User: The target is a Streptococcus oxidoreductase, an NAD-binding domain protein: MLKLGTIGTGDIVHQFVKAAHSTKDYQLTAVYSRTIHAAQAFASYYENVDCYTDMANFLTNDIDIVYIASPNSLHFPQAKAAILASKHVIVEKPAVSRPEEWAELVTLAQEQHVYIFEAARNYHEQSFDVISDFLKNKRILGAHFTYAKYSSKMPALLAGQEPNVFSAKFSGGALMDLGIYPVYAAIRLFGAPENAYYTAQQLPNTVDLNGVGSLIYPEFQMTIQTGKISIVFSLLKFIQQTVH
The starting nanobody, numbered sequentially along its chain, is: QVQLQESGGGLVQAGGSLRLSCAASGNILSRRIVGWYRQAPGKERELVASIRENGNTYYADSVKGRFTISRDNAKNTVYLQMNSLKPEDTAVYYCAAIRIAARGRKLSREERKGYWGQGTQVTVSS

Predicted complex (target, then binder):
């Protein structure tokens, strides 16, 4: 079980911790806030959570992964500090203020043998309702939906093991694990496509690592992208034209 | 009981040198990143330099080219050579042994512990 530390004490952090606990793969053990009162108030909702107001102590403690939901300007320096302390990082969008900052974090994470992910809020029902309302007076000329993340089982795979998520025996692979989300989004917004195609980078056992799909509709095409070796979380893009 | 012991701090004139040592008990440096942190008066503690078991190093921009971190596994000790010292380097320096992220095998209780030294004062006079 991975030990989770959090930076920030707002409601989004509670939502993240609730989701993480539901997986049974993560346990919250530490919280950081600039004020001890805010950290203690947050920690009071959980058992056996240590409170920190010193970032160095927080990052050098017995945690494996850090969730960062601080103000946007602090995302980059806090993510960098966490990577340098050998912590996996999940950082709330926007992960950085400038594209070169993201490139720096990714390079540093590779050098430090840790993972970094940008978290995206995915309010499944609310997100689709908002998108539907936005599209109401638009003609769709194309779309590109992405859902990809670096698999927590990637270290085991690189060591020559076959974790369930990378095993054909257990229906593993990027499409089955992650790719169903952009497919469901497309079906909800546009209905069933006339045709669909999928191509992927595969392991020798034919399990997909990354993939791109095409969904064919009567008047447009769209793509989906999914993967377990990509650092892009969730992205919905539309090519559209305002209808008169 | 002390698990990390810093030494080598003191008063030095600007442009001078000091060598800090961090001596460890037992095998607590195994599978850990060793970092030197510093805290100046009124400032937050910051990472200055770190070294992994495989020898990979990191340096903060403020000390690149002046400070060198090294590791002697036979003596179970990590060193910070500080050259061309500036008054801005004045701080309490702390050694820390940071647990690396898990790699699929269960870590023992001792393997999961992180350690901090007590700190050593470095004062650079102008």
């Amino acid at each position: 079980m991975l030990k989770l530390g959090t930076i920030g004490t707002g409601d989004i952090v509670h939502q993240f911790v609730k989701a993480a606990h539901s997986t049974k793969d993560y346990q919250l053990t530490a919280v950081y806030s600039r004020t001890i009162h805010a950290a203690q108030a947050f920690a009071s909702y959980y058992e056996n959570v240590d409170c920190y107001t010193d970032m160095a102590n927080f990052l050098t403690n017995d945690i494996d992964i850090v969730y960062i939901a601080s103000p946007n300007s602090l995302h980059f320096p806090q993510a960098k500090a966490a990577i340098l302390a050998s912590k996996h990082v999940i950082v709330e969008k926007p992960a950085v203020s400038r594209p070169e900052e993201w490139a720096e974090l990714v390079t540093l994470a590779q050098e430090q043998h840790v993972y970094i992910f940008e978290a995206a809020r995915n309010y499944h029902e609310q997100s689709f309702d908002v998108i539907s309302d936005f599209l109401k007076n638009k003609r769709i000329l194309g779309a590109h939906f992405t859902y990809a993340k670096y698999s927590s089982k990637m270290p085991a795979l690189l060591a020559g093991q076959e974790p369930n998520v990378f095993s054909a025996k257990f229906s593993g692979g990027a499409l089955m694990d992650l790719g169903i989300y952009p497919v469901y989004a497309a079906i909800r917004l546009f209905g069933a496509p006339e045709n669909a195609y999928y191509t992927a980078q595969q392991l020798p056992n034919t399990v997909d690592l990354n993939g791109v799909g095409s969904l064919i509709y009567p008047e447009f095409q769209m793509t989906i992208q999914t993967g377990k070796i990509s650092i892009v979380f969730s992205l919905l893009k539309f090519i559209q034209q305002t209808v008169h | 009981q002390v698990q990390l012991q810093e030494s080598g701090g003191g008063l030095v004139q600007a442009g001078g040198s000091l060598r800090l040592s961090c001596a460890a008990s037992g095998n607590i440096l195994s599978r850990r990143i060793v970092g030197w942190y510093r805290q100046a008066p009124g400032k937050e503690r910051e990472l200055v330099a770190s070294i992994r078991e495989n020898g990979n190093t990191y340096y903060a921009d403020s000390v690149k080219g002046r400070f060198t971190i090294s590791r002697d596994n036979a003596k179970n000790t990590v060193y910070l050579q500080m050259n061309s010292l500036k008054p801005e380097d004045t701080a309490v320096y702390y050694c820390a042994a940071i647990r690396i992220a898990a790699r699929g095998r269960k870590l023992s209780r001792e393997e999961r512990k992180g350690y901090w030294g007590q700190g050593t004062q470095v004062t650079v006079s102008s």

Reply: All structures and effects on binding here are a prediction model's presumably reasonable guesses, not measurements.

User: The first round is R31N/R103G/R105P. Of these binder arginines, only R103 in CDR3 steadily touches the target, at H113. What happens?

Reply: The predicted effect is negative, so the starting design stays. None of the new residues makes a steady contact. Losing the H113 contact may matter, as may the altered loop flexibility from glycine and proline.

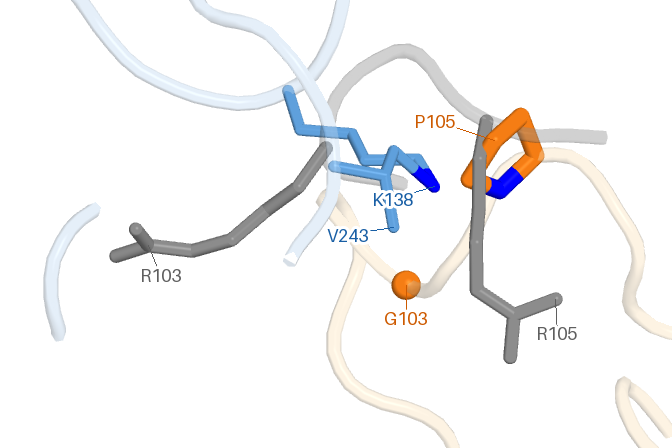
R103G/R105P near target K138 and V243, with the old binder overlaid on the new pose (old side chains gray, new orange, target blue). In every panel, a dashed line is a polar contact in that particular model; the description keeps to bonds found in a majority of the models.

User: Next is I98F/R99H/R112L, all in CDR3. I98 rests against target T60 and A85, while R99 and R112 both form salt bridges with target D62 and D64.

Reply: This is predicted to destabilize the complex severely, leaving no reliable placement for the nanobody. Removing both positive charges from that acidic loop is a plausible cause.

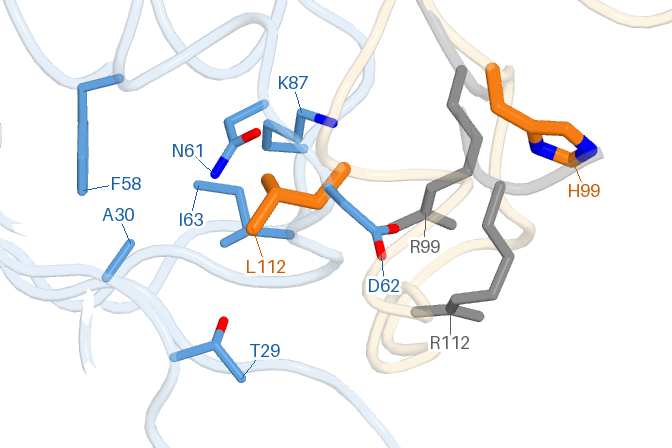
R112L/R99H by target D62, I63 and K87, overlaid on the earlier pose.

User: What about Y58R/I98T/A102M? Y58 in CDR2 lies against target L84, I98 against T60 and A85, and A102 grazes target D64 and H88.

Reply: The set is predicted to be very damaging, and the binding geometry becomes uncertain. Arginine and threonine probably suit those largely nonpolar contacts poorly.

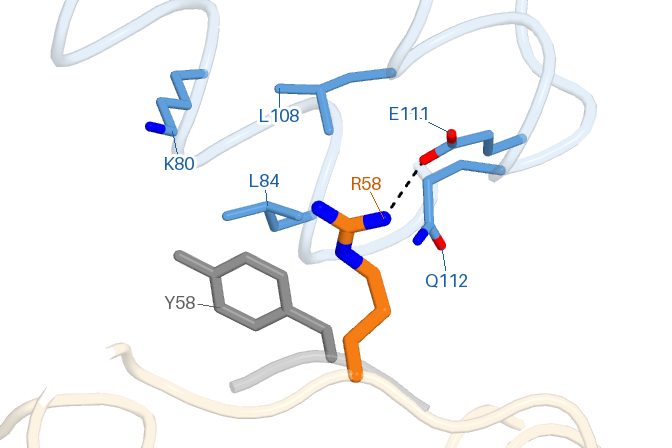
Y58R among target K80, L84, L108, E111 and Q112.

User: And R52K/Y58F? R52 in CDR2 hydrogen-bonds to the side chain and backbone of target Q112, and Y58 covers L84.

Reply: Conservative as they look, their predicted effect is strongly negative, with no dependable pose. Lysine cannot reproduce arginine's spread of hydrogen-bond donors, and phenylalanine lacks the hydroxyl. Either could matter.

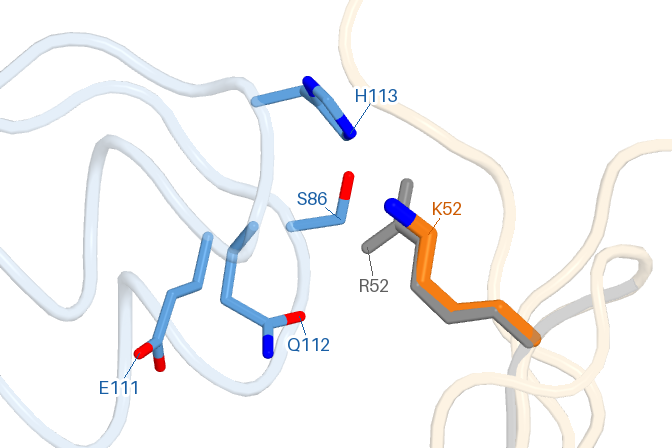
R52K near target E111, Q112 and H113, overlaid on the earlier pose.

User: R99Q/A101H/R112W replaces the arginines facing target D62 and D64, plus A101, which contacts target H88 and hydrogen-bonds through its backbone to S86.

Reply: It is predicted to destabilize the complex greatly, and no clear docking emerges. Neutral side chains cannot make the salt bridges, and histidine may crowd the space alanine occupied.

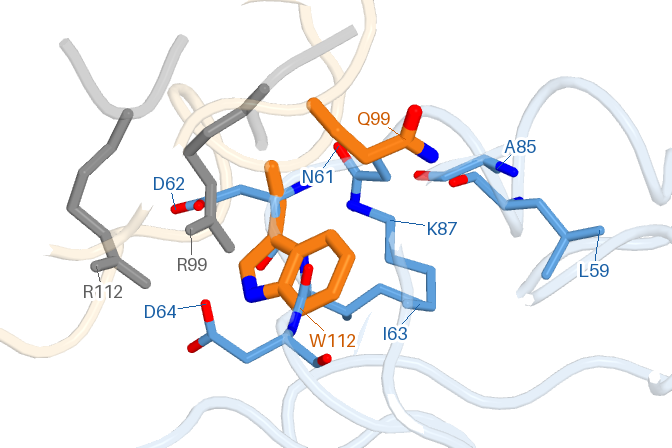
R99Q/R112W near target D62, D64 and K87, overlaid on the earlier pose.

User: How does R52V/S108T fare? R52 bonds to target Q112, while S108 in CDR3 has no steady partner.

Reply: The pair is predicted to be highly damaging, with the pose unresolved. R52V is the likelier cause, since valine is short and its side chain cannot hydrogen-bond.

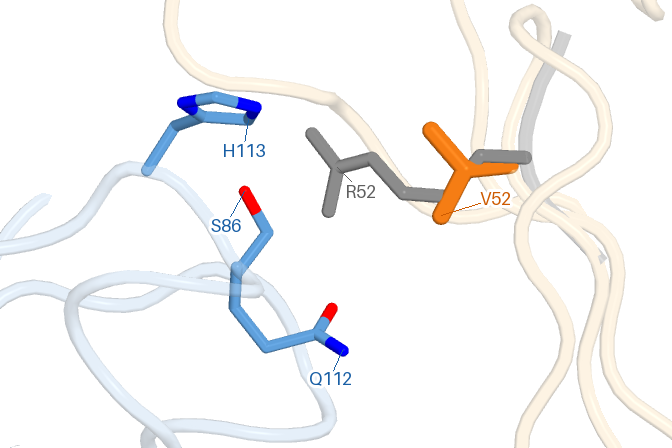
R52V by target S86, Q112 and H113, overlaid on the earlier pose.

User: Then R52N/A102R/R112T? R52 engages target Q112, A102 brushes D64 and H88, and R112 bridges to D62 and D64.

Reply: The predicted effect is heavily negative, and the nanobody's position is uncertain. Two long arginines give way to short polar residues, and a new arginine at 102 apparently cannot compensate.

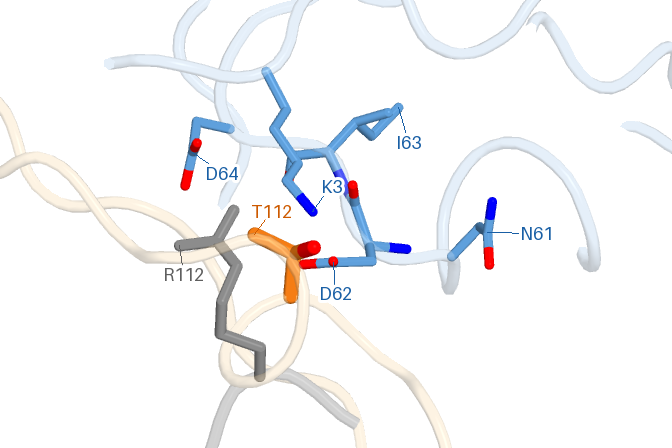
R112T near target K3, D62 and D64, overlaid on the earlier pose.

User: Consider I98F/R99A/R103F. I98 sits on target T60 and A85, R99 pairs with D62 and D64, and R103 leans on H113.

Reply: This is predicted to be tolerated, with about no change, so the start remains the best design so far. F98 keeps both contacts, A99 only skims the target, and F103 settles against target Y115. R99's salt bridges thus look dispensable here, perhaps because R112 still serves the acidic loop. That casts suspicion on R112L in the second round.

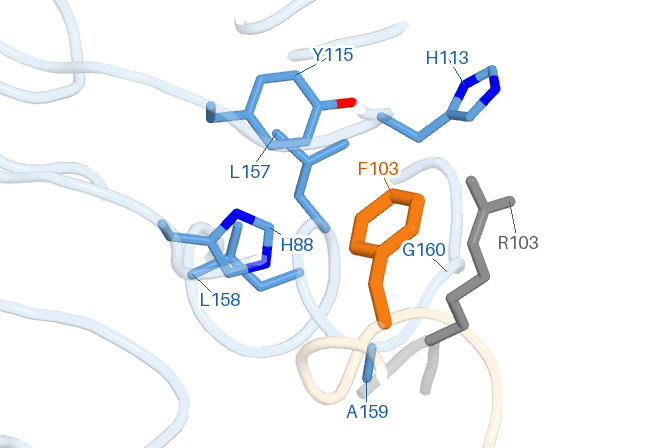
R103F near target H88, H113 and Y115.

User: What of I33K/A102F/R109P? I33 in CDR1 rests on target S86, A102 grazes D64 and H88, and R109 has no steady contact.

Reply: These substitutions are predicted to stabilize the complex and are carried forward. K33 hydrogen-bonds to target S86, Q112 and the backbone of L84, while F102 and P109 make no steady contacts. Binder R52 trades a Q112 hydrogen bond for contact with H113, and A101 loses its S86 bond and H88 contact. Lysine plausibly suits this oxygen-rich spot better than isoleucine, though its contribution is not isolated.

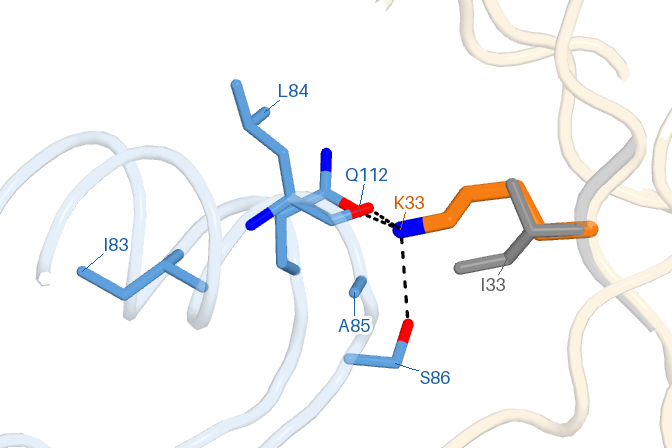
I33K by target L84, S86 and Q112, with the old binder overlaid on the new pose.

User: On that design comes R52K/Y58T/I100V. R52 now lies against target H113, Y58 against L84 and L108, and I100 just reaches S86.

Reply: The combination is predicted to be severely damaging, with no trustworthy pose. Threonine likely covers the leucines poorly, and lysine lacks arginine's flat end for resting against histidine.

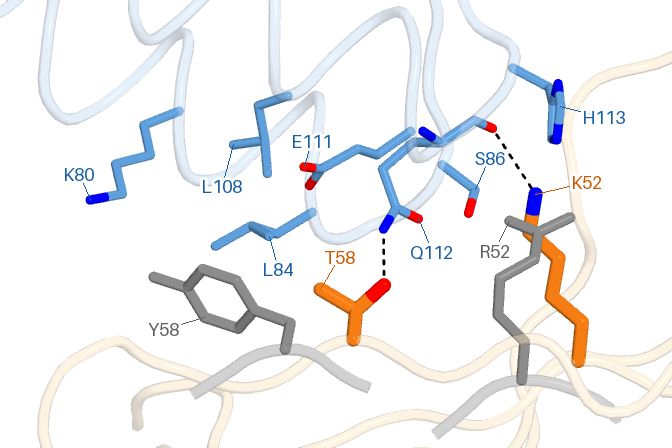
R52K/Y58T near target L84, L108 and H113.

User: And R103K/G104E? In the best design so far, R103 contacts target H88 and hydrogen-bonds to Y115 and the H113 backbone. G104 brushes target N137.

Reply: The predicted effect is negative. Neither new residue holds a contact, and binder R52 loses H113. Charge alone seems insufficient at 103, where a flat group may fit better, though G104E could also contribute.

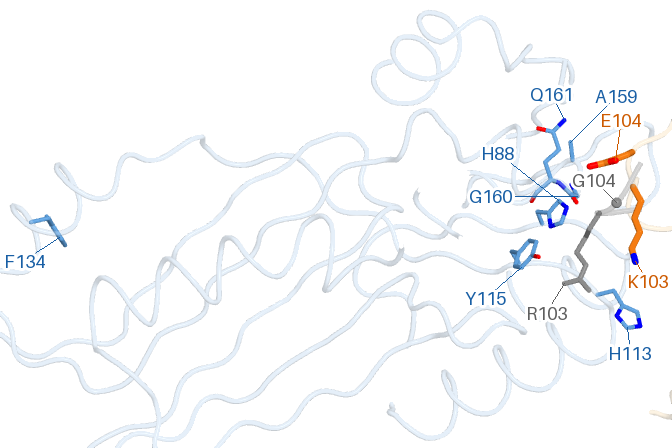
R103K/G104E near target H88, H113 and Y115.

User: N54D/N56G changes two binder asparagines in CDR2, neither steadily touching the target. What is the result?

Reply: It is predicted to be advantageous and becomes the best design so far. Binder D54 only grazes target H113, and G56 has no steady partner, but R52 gains a hydrogen bond to the backbone of target E111. The loop may position R52 better, although the contacts do not settle why.

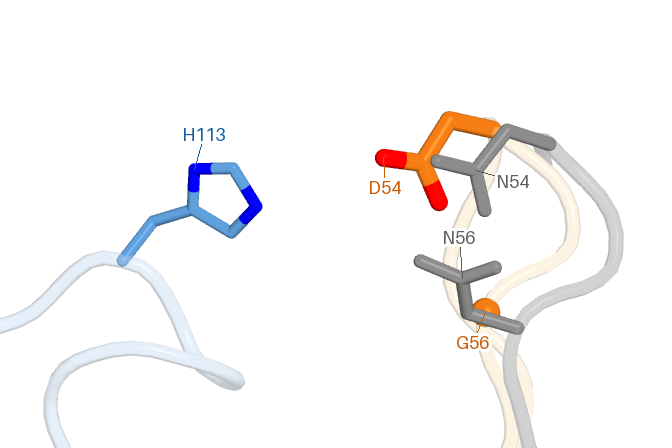
N54D/N56G near target H113.

User: Next is R99V/G104S/R112L. Both arginines still pair with target D62 and D64, and G104 now shares a backbone hydrogen bond with target L135.

Reply: This is predicted to destabilize the complex greatly, and the docking becomes unreliable. The acidic loop again loses both partners, and serine may disfavor a backbone shape that glycine allows.

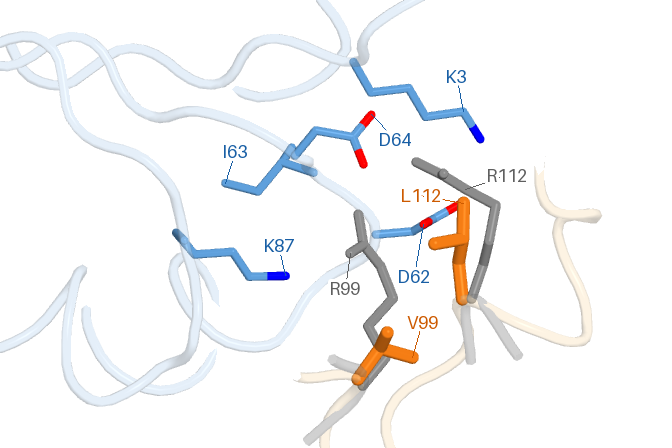
R99V/R112L by target K3, D62, D64 and K87, overlaid on the earlier pose.

User: What about D54E/I98E? Binder D54 grazes target H113, and I98 sits on T60 and A85.

Reply: The predicted effect is strongly negative. E54 still grazes H113, but E98 retains only faint contact with T60 and A85. A carboxylate probably fits poorly where isoleucine and phenylalanine are accommodated.

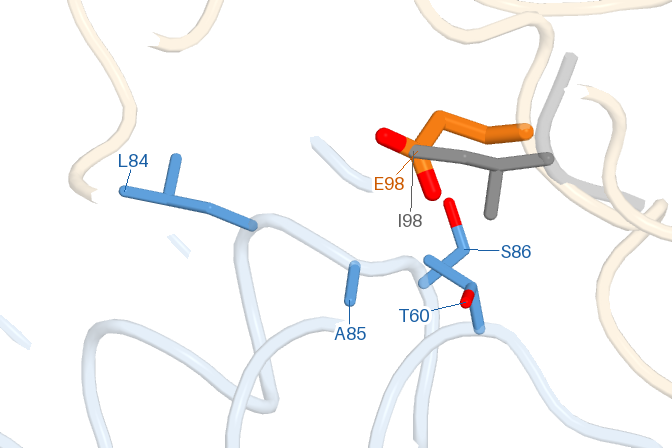
I98E near target T60, L84, A85 and S86.

User: Which design is best overall, and what does this target want?

Reply: The best carries I33K/N54D/N56G/A102F/R109P and is predicted to form a much more favorable complex than the start: QVQLQESGGGLVQAGGSLRLSCAASGNILSRRKVGWYRQAPGKERELVASIREDGGTYYADSVKGRFTISRDNAKNTVYLQMNSLKPEDTAVYYCAAIRIAFRGRKLSPEERKGYWGQGTQVTVSS

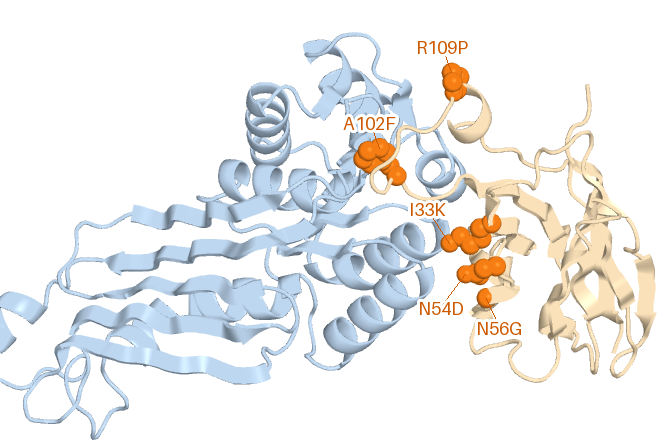
The final complex, target pale blue and binder pale orange, with changed side chains as orange spheres.

The predictions favor a positive charge facing target D62 and D64, especially binder R112, and a hydrogen-bond donor such as K33 near target L84, S86 and Q112. They favor keeping binder R52 by target E111 and H113, and Y58 over L84 and L108. Binder position 98 suits a bulky hydrophobe against target T60 and A85, and 103 suits arginine or perhaps an aromatic ring near Y115.

In the final model, binder F102 also nestles against target L2, D64 and L135, and G104 bonds to the L135 backbone. Framework R45, L47 and W116 contact target D54, L84 and T60 respectively, but are untested.

The predictions argue against removing both arginines from the acidic loop, putting polar residues at 98, or replacing R52 or Y58, even conservatively. Since substitutions always come in groups, each single-position preference remains an inference.